Nanobody variants against a viral A-type inclusion protein

The target was a viral A-type inclusion protein from Bacteroidota.

Target sequence: MIKKILLPLFAFSLVMACNNEGKEEQDEQESKNEVAKTPVDSLYEEVMSGHDEVMPKMGKVRGAQARAKVLLDSISQLPLKAQEAVAGWKKDLESLVSELNNADFSMDKWMTEFKMDSAENDPGLRLKYLAGEKEKVMKVKDAVLGGLARADSLLKAKTAMQ

Starting nanobody, numbered sequentially rather than by an antibody scheme: EVQLVESGGGLVQPGGSLRLSCAASGFKFKLYPMSWVRQAPGKGLEWVADITVSGKFIYYVDSVKGRFTISRDNAKKSLYLQMNSLRAEDTAVYYCARADLSSSHFGKIDHRGQGTLVTVSS

Folding the sequences together gives this model.
Amino acid sequence: MIKKILLPLFAFSLVMACNNEGKEEQDEQESKNEVAKTPVDSLYEEVMSGHDEVMPKMGKVRGAQARAKVLLDSISQLPLKAQEAVAGWKKDLESLVSELNNADFSMDKWMTEFKMDSAENDPGLRLKYLAGEKEKVMKVKDAVLGGLARADSLLKAKTAMQ
Amino acid sequence: EVQLVESGGGLVQPGGSLRLSCAASGFKFKLYPMSWVRQAPGKGLEWVADITVSGKFIYYVDSVKGRFTISRDNAKKSLYLQMNSLRAEDTAVYYCARADLSSSHFGKIDHRGQGTLVTVSS
Repeated sequence: MIKKILLPLFAFSLVMACNNEGKEEQDEQESKNEVAKTPVDSLYEEVMSGHDEVMPKMGKVRGAQARAKVLLDSISQLPLKAQEAVAGWKKDLESLVSELNNADFSMDKWMTEFKMDSAENDPGLRLKYLAGEKEKVMKVKDAVLGGLARADSLLKAKTAMQ
Repeated sequence: EVQLVESGGGLVQPGGSLRLSCAASGFKFKLYPMSWVRQAPGKGLEWVADITVSGKFIYYVDSVKGRFTISRDNAKKSLYLQMNSLRAEDTAVYYCARADLSSSHFGKIDHRGQGTLVTVSS
């Protein structure tokens, strides 16, 4: 009677786990723990999500750097009066190149320094490490997304004026 | 020790399909991005497909897009490559590889298996 009431709740936990299946039940409980996710697992996923969101955009960052540099070179070949007419735009392009260079460098630095298995056997130390890395990768993400948004605005608007 | 064991290769006719598997052991599989790379006879290594830790982001070399599907099962510590519409140019030894974060193809592969041969021939 208690078995029948508990069997709907513990059907595979109690009946199947008493012997060698206890080892498999422990594996299934470990899988359930992975589904429930420890604080370390959740924080690691947040850090990696930051990386995975930014990484596919790095080609666009380098493309925007190259486009801005080509435009700056083209401006430098213009007659002096024409250069003066676009002096504000030239300054904005130089600022954009600097911003995108910093975003690119920050991403490369972070990926080089991040250690995926740091303190993997010390949950307290690993949590502290991953919290710091989450903050760093979110700053990199903001720099990349902000730089790309500014590139779209600056390069599209000037193209439309010409 | 890190071990990666590939299986599922073989001889197949053009237009056929194969499913490659990779069994991982000796490291926390769920922490690492993974790759399939291949080496055609007399050529260097070519990256085929990459998959992130979560499986959310996936990349393919252009020549296999729409034909190959990479997947992972973190609970089984396994990596897979479903290869459809196979062509003679897909003939290669295919390696399962543990990747590093530093690029989409991760510069150097720090660990790979001994490979599984795929031969696509009439």

All structures here were computed, so every effect on binding is a prediction rather than a measurement.

The first candidate changed the binder's Ser54, a CDR2 residue with no consistent target contact, to Asp. It scored far below the starting design and could not be placed on the target with confidence. The target's Glu45 and Asp52 lay nearby, so repulsion between negative charges is a plausible cause.

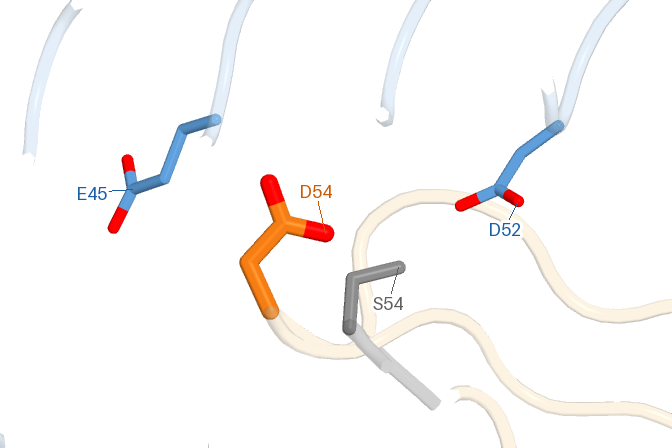
Ser54 to Asp, with the old side chain in gray, the new one in orange, and target residues Glu45 and Asp52 in blue. Each close-up shows one of several predicted models, with close polar atoms joined by dashes; the text goes by what most predictions agree on, which may be fewer bonds.

In CDR1, Leu31 rested against the target's Tyr44 and Asp117, and its backbone hydrogen-bonded to Tyr44. Changing Leu31 to Phe was predicted to destabilize the complex. No reliable binding arrangement emerged, perhaps because a rigid ring fitted poorly where leucine had sat.

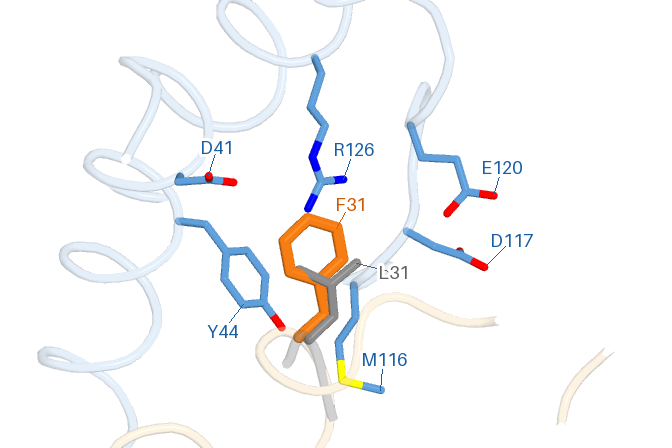
Leu31 to Phe, with target residues including Tyr44, Met116 and Asp117.

Ser104 to Trp enlarged a CDR3 residue that only grazed the target's Met55. The mutation was predicted to be harmless, but brought no gain and was not kept. Tryptophan did lie against Met55, suggesting that this spot had room for bulk but little use for it.

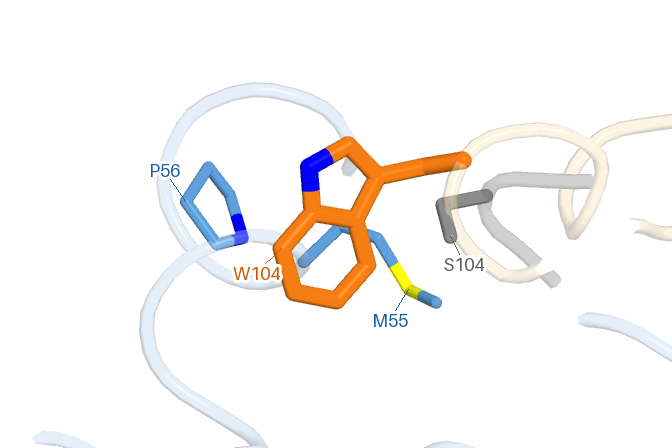
Ser104 to Trp, beside the target's Met55 and Pro56.

Ser102 to Ala removed the hydroxyl from a CDR3 residue in faint contact with the target's Met111. This candidate scored about level with the starting design, which remained the parent sequence. Alanine settled against Met111 as the binder shifted, so the hydroxyl seemed dispensable.

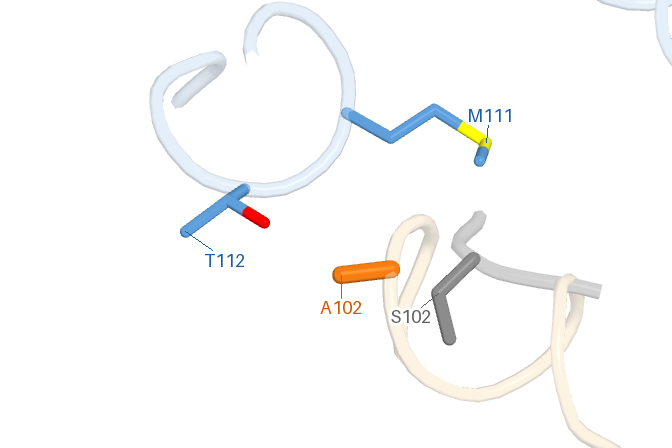
Ser102 to Ala near the target's Met111 and Thr112, with the old binder overlaid on the new pose.

Asp100, also in CDR3, had no regular partner on the target. With Asp100 to Val, predicted affinity increased, and this candidate became the parent sequence. The binder moved, valine brushed the target's Met116, and the binder's Leu101 lost contact with the target's Met48. So light a new contact explains little; removing a negative charge near an acidic, methionine-rich surface may have mattered more.

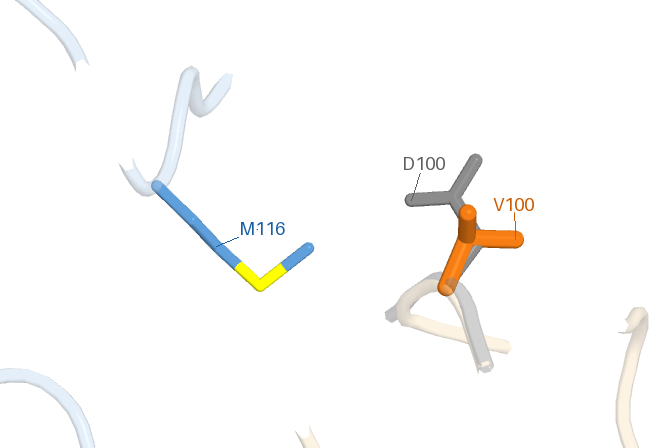
Asp100 to Val, beside the target's Met116.

Thr52 to Met altered a CDR2 residue that leaned on the target's Asp52. The mutation was predicted to stabilize the complex and was carried forward. The binder shifted, but methionine kept the same partner. Its longer, flexible side chain may have followed that surface more closely.

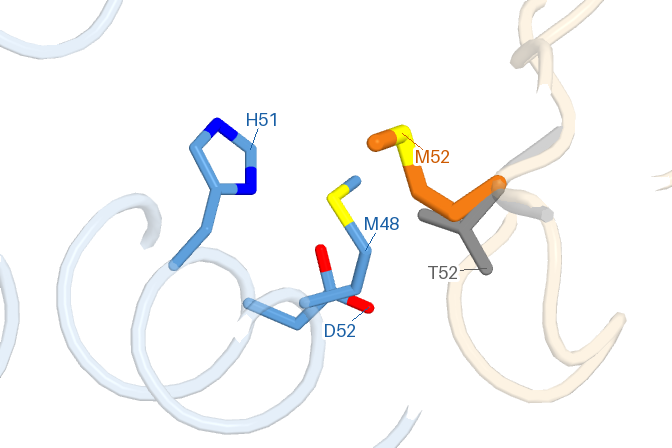
Thr52 to Met near the target's Met48, His51 and Asp52, with the old binder overlaid on the new pose.

In this parent sequence, the binder's Ser54 just reached the target's Asp52. Ser54 to Tyr left predicted affinity essentially unchanged and was not adopted. The binder took a different orientation, with the ring against the target's Tyr44 and Glu45. Tolerance of a large neutral residue supports charge as the earlier problem with aspartate.

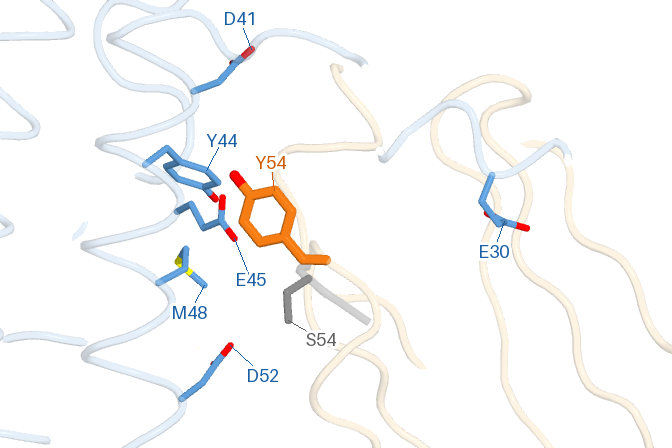
Ser54 to Tyr, with target residues including Tyr44, Glu45 and Asp52.

Tyr59 to Lys replaced a CDR2 ring that skimmed the target's Pro56. The candidate was neither superior nor inferior by the score, so tyrosine stayed. The binder shifted and lysine found no lasting partner, suggesting that this position contributed little.

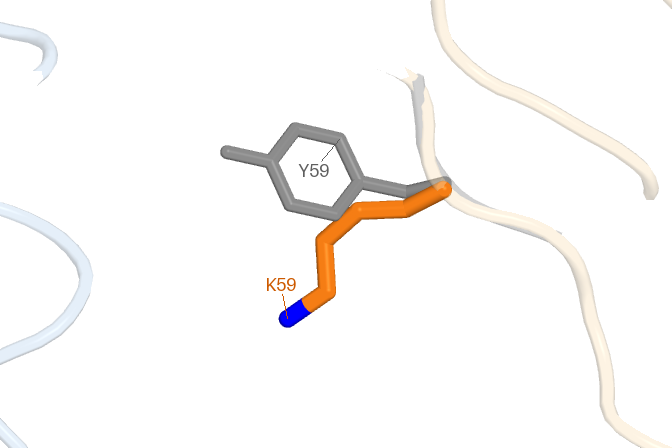
Tyr59 to Lys, with the old binder overlaid on the new pose and no target residue close enough to draw.

Tyr32 in CDR1 lay against the target's Met116 and hydrogen-bonded to its Asp117. Tyr32 to Glu was predicted to be very harmful, and the binder's placement became uncertain. The mutation probably both uncovered the methionine and set a negative charge beside the aspartate.

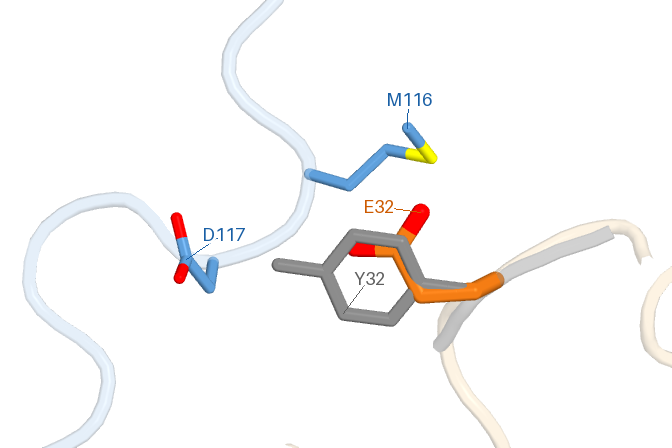
Tyr32 to Glu near the target's Met116 and Asp117, with the variant overlaid on the earlier pose.

Met52 to Leu revisited the binder residue resting on the target's Asp52. It scored below the parent sequence. Leucine kept that contact, but the binder shifted. Although CDR3 gained contacts with the target's Phe114 and Met58, the binder's Lys28 lost its hydrogen bond to the backbone of target Glu120, and binder Lys56 approached the like-charged target Lys37. Since threonine and leucine both branch, an unbranched chain may fit best here.

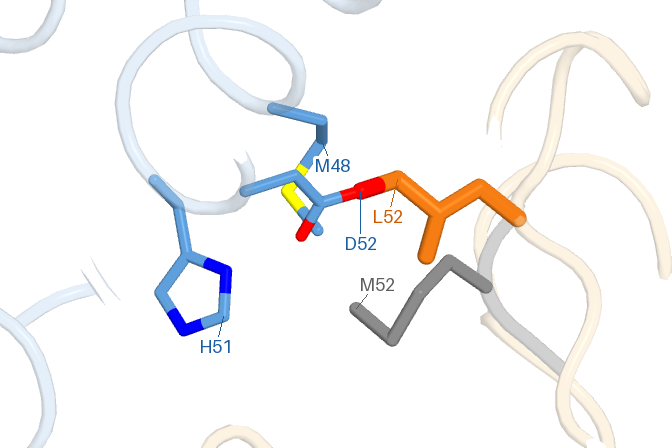
Met52 to Leu, beside the target's Met48, His51 and Asp52.

His105 in CDR3 sat against the target's Met55. With His105 to Phe, predicted affinity decreased. Phenylalanine touched both Met55 and neighboring Pro56, with the binder in a different orientation. These contacts alone do not explain the decline.

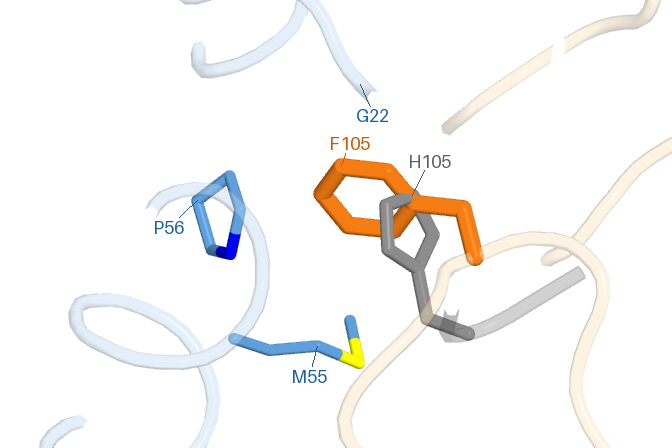
His105 to Phe near the target's Met55 and Pro56, with the old binder overlaid on the new pose.

Leu31 to Met exchanged the CDR1 side chain lying on the target's Tyr44 and Asp117. The candidate was far inferior by the score. Methionine kept those partners and added Met116, but the binder moved. Its Tyr32 lost the hydrogen bond to Asp117, its Pro33 left Met116, and its Lys28 traded the hydrogen bond to target Glu120's backbone for a salt bridge. New contacts from binder Tyr59 to the target's Asp52 and Pro56 did not compensate. Together with the phenylalanine result, this suggests that leucine's particular shape seated CDR1.

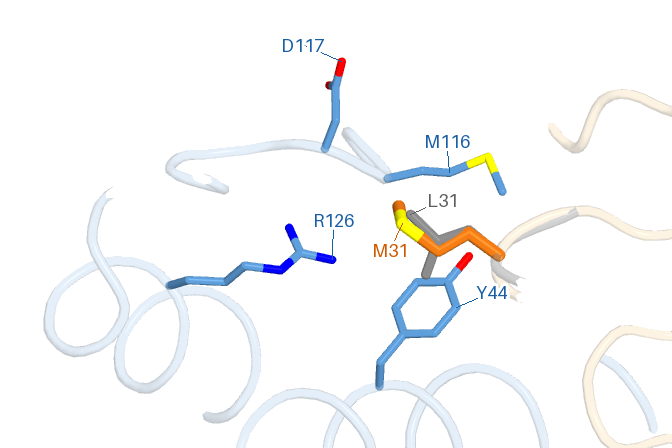
Leu31 to Met near the target's Tyr44, Met116 and Asp117, with the old binder overlaid on the new pose.

Ser103 in CDR3 touched and hydrogen-bonded to the target's Asp108. Ser103 to Tyr was predicted to be helpful and joined Val100 and Met52 in the parent sequence. With the binder shifted, tyrosine contacted the target's Met55, Met58, Arg62, Met107, Asp108 and Met111, and hydrogen-bonded to both the backbone and side chain of its Asp104. Aromatic rings pair well with methionine, so tyrosine likely filled a greasy hollow while its hydroxyl found polar partners.

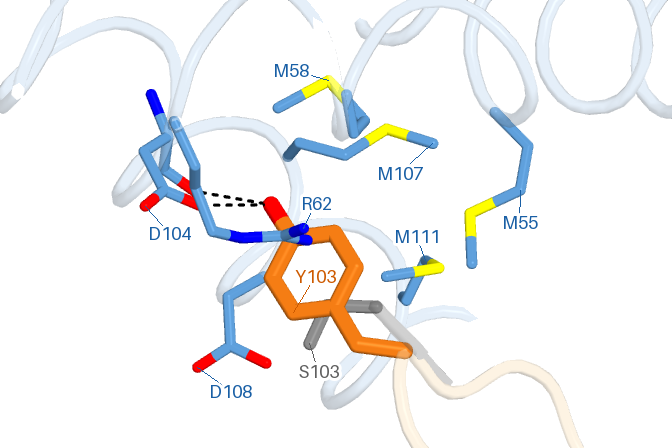
Ser103 to Tyr, among the target's Met55, Met58, Arg62, Asp104, Met107, Asp108 and Met111.

Leu101 to Tyr changed a CDR3 residue nestled among the target's Met48, His51, Trp110 and Met111. It was predicted to destabilize the complex severely. Tyrosine kept Met48 and His51 and reached Met116, but lost Trp110 and Met111. The binder shifted, giving its Phe57 more contact but breaking the CDR1 hydrogen bonds to the target's Asp117 and Glu120. The ring was probably the wrong shape for this pocket.

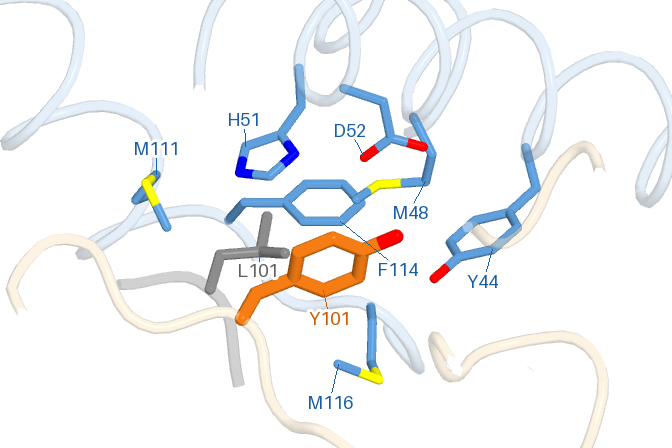
Leu101 to Tyr, with target residues including Met48, His51, Met111 and Met116.

The binder's Ser102 now made glancing contact with the target's Met55 and Met111. Ser102 to Arg scored below the parent sequence. Arginine hydrogen-bonded to the target's Thr112, but the binder moved, possibly because a long side chain was hard to accommodate where serine or alanine had fitted.

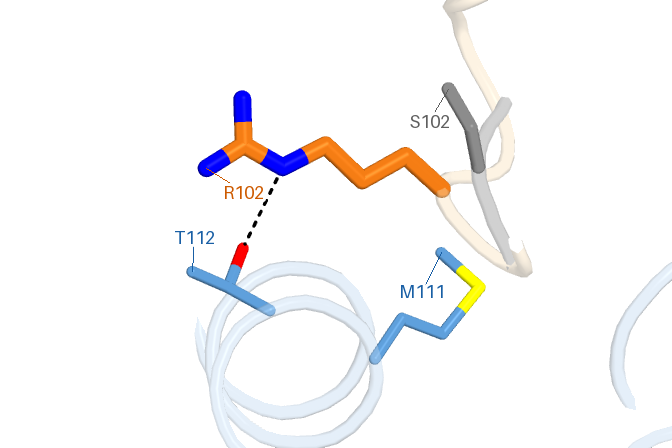
Ser102 to Arg, beside the target's Met111 and Thr112.

Gly55 to Asn added a side chain at a CDR2 position with no persistent target contact. Predicted affinity decreased sharply. Asparagine found no partner either, and the binder's Tyr103 lost contact with the target's Met55. That hardly accounts for so large a drop; the loop may need a backbone turn that glycine makes most easily.

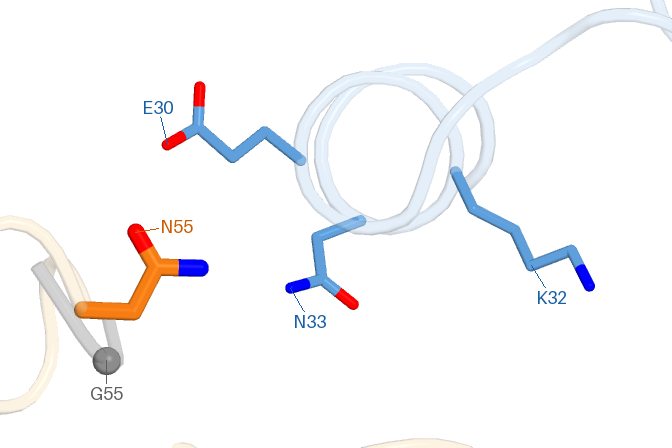
Gly55 to Asn, with the target's Glu30, Lys32 and Asn33.

Leu101 to Ile moved the branch point of the binder side chain held by the target's Met48, His51, Trp110 and Met111. This candidate scored far below the parent sequence. Isoleucine lost Trp110 while gaining the target's Phe114 and Met116, and binder Tyr103 swapped its hydrogen bond to the backbone of target Asp104 for one to Arg62. Both replacements at position 101 gave up Trp110, suggesting that shape mattered beyond hydrophobicity.

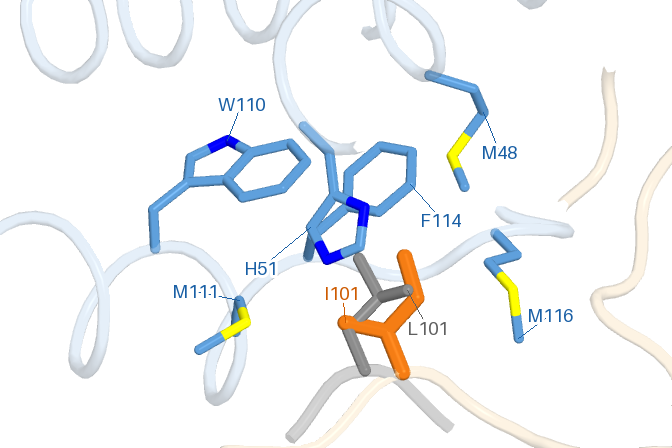
Leu101 to Ile, among the target's Met48, His51, Trp110, Met111, Phe114 and Met116.

Ser102 to Trp enlarged the binder residue that brushed the target's Met55 and Met111. It was predicted to be strongly harmful. Tryptophan lay on Met111 and hydrogen-bonded to the target's Asp108, while the binder's Tyr59 and Leu101 also gained contacts. However, the shifted binder lost its CDR1 hydrogen bonds to target Asp117 and Glu120, and its Tyr103 left target Met58. As with arginine, bulk here seemed to displace more valuable interactions.

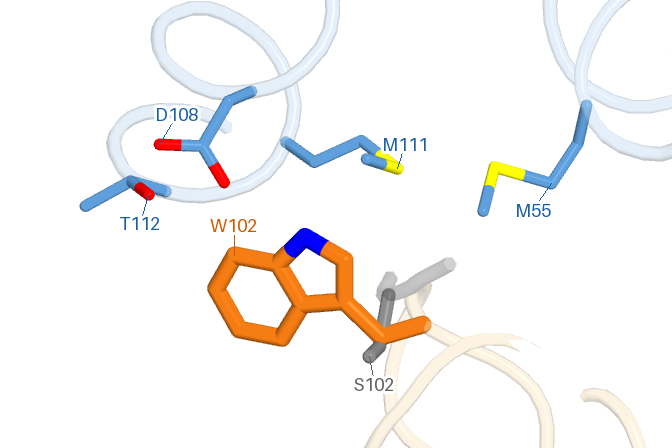
Ser102 to Trp, beside the target's Met55, Asp108, Met111 and Thr112.

The best design in the series combined Thr52 to Met, Asp100 to Val and Ser103 to Tyr. It scored far above the starting design, and its interface was predicted with moderate confidence.

Final sequence: EVQLVESGGGLVQPGGSLRLSCAASGFKFKLYPMSWVRQAPGKGLEWVADIMVSGKFIYYVDSVKGRFTISRDNAKKSLYLQMNSLRAEDTAVYYCARAVLSYSHFGKIDHRGQGTLVTVSS

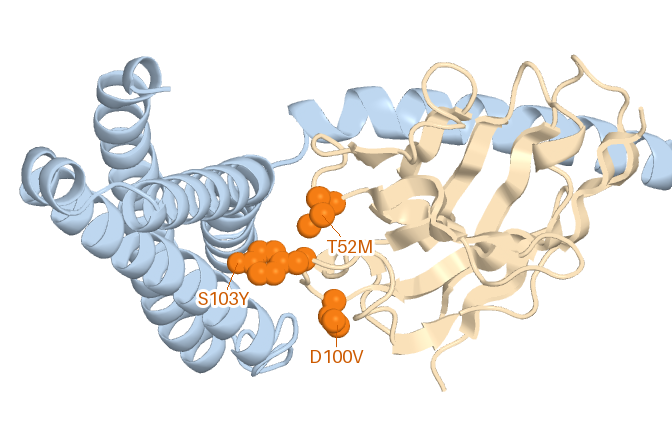
The whole final complex, with the target in pale blue, the binder in pale orange, and the binder's Met52, Val100 and Tyr103 side chains as orange spheres.

Against this target, the predictions favor closely fitted nonpolar side chains on a methionine-rich surface, with hydrogen bonds to the surrounding acidic residues. In CDR3, that means leucine at 101 against the target's Met48, His51, Trp110 and Met111, and tyrosine at 103 reaching across the methionines to target Asp104. Position 102 is best kept small, and valine is preferred to aspartate at 100.

In CDR1, the favored arrangement has Leu31 on the target's Tyr44 and Tyr32 on its Met116 and Asp117, with binder Lys28 and Lys30 engaging target Glu120 and Asp41. In CDR2, the predictions favor flexible methionine at 52 and glycine at 55. They argue against negative charge at binder positions 32 and 54, phenylalanine at 105, and even conservative replacements of Leu31 or Leu101. Extra contacts did not raise predicted affinity when they came at the cost of the CDR1 hydrogen bonds.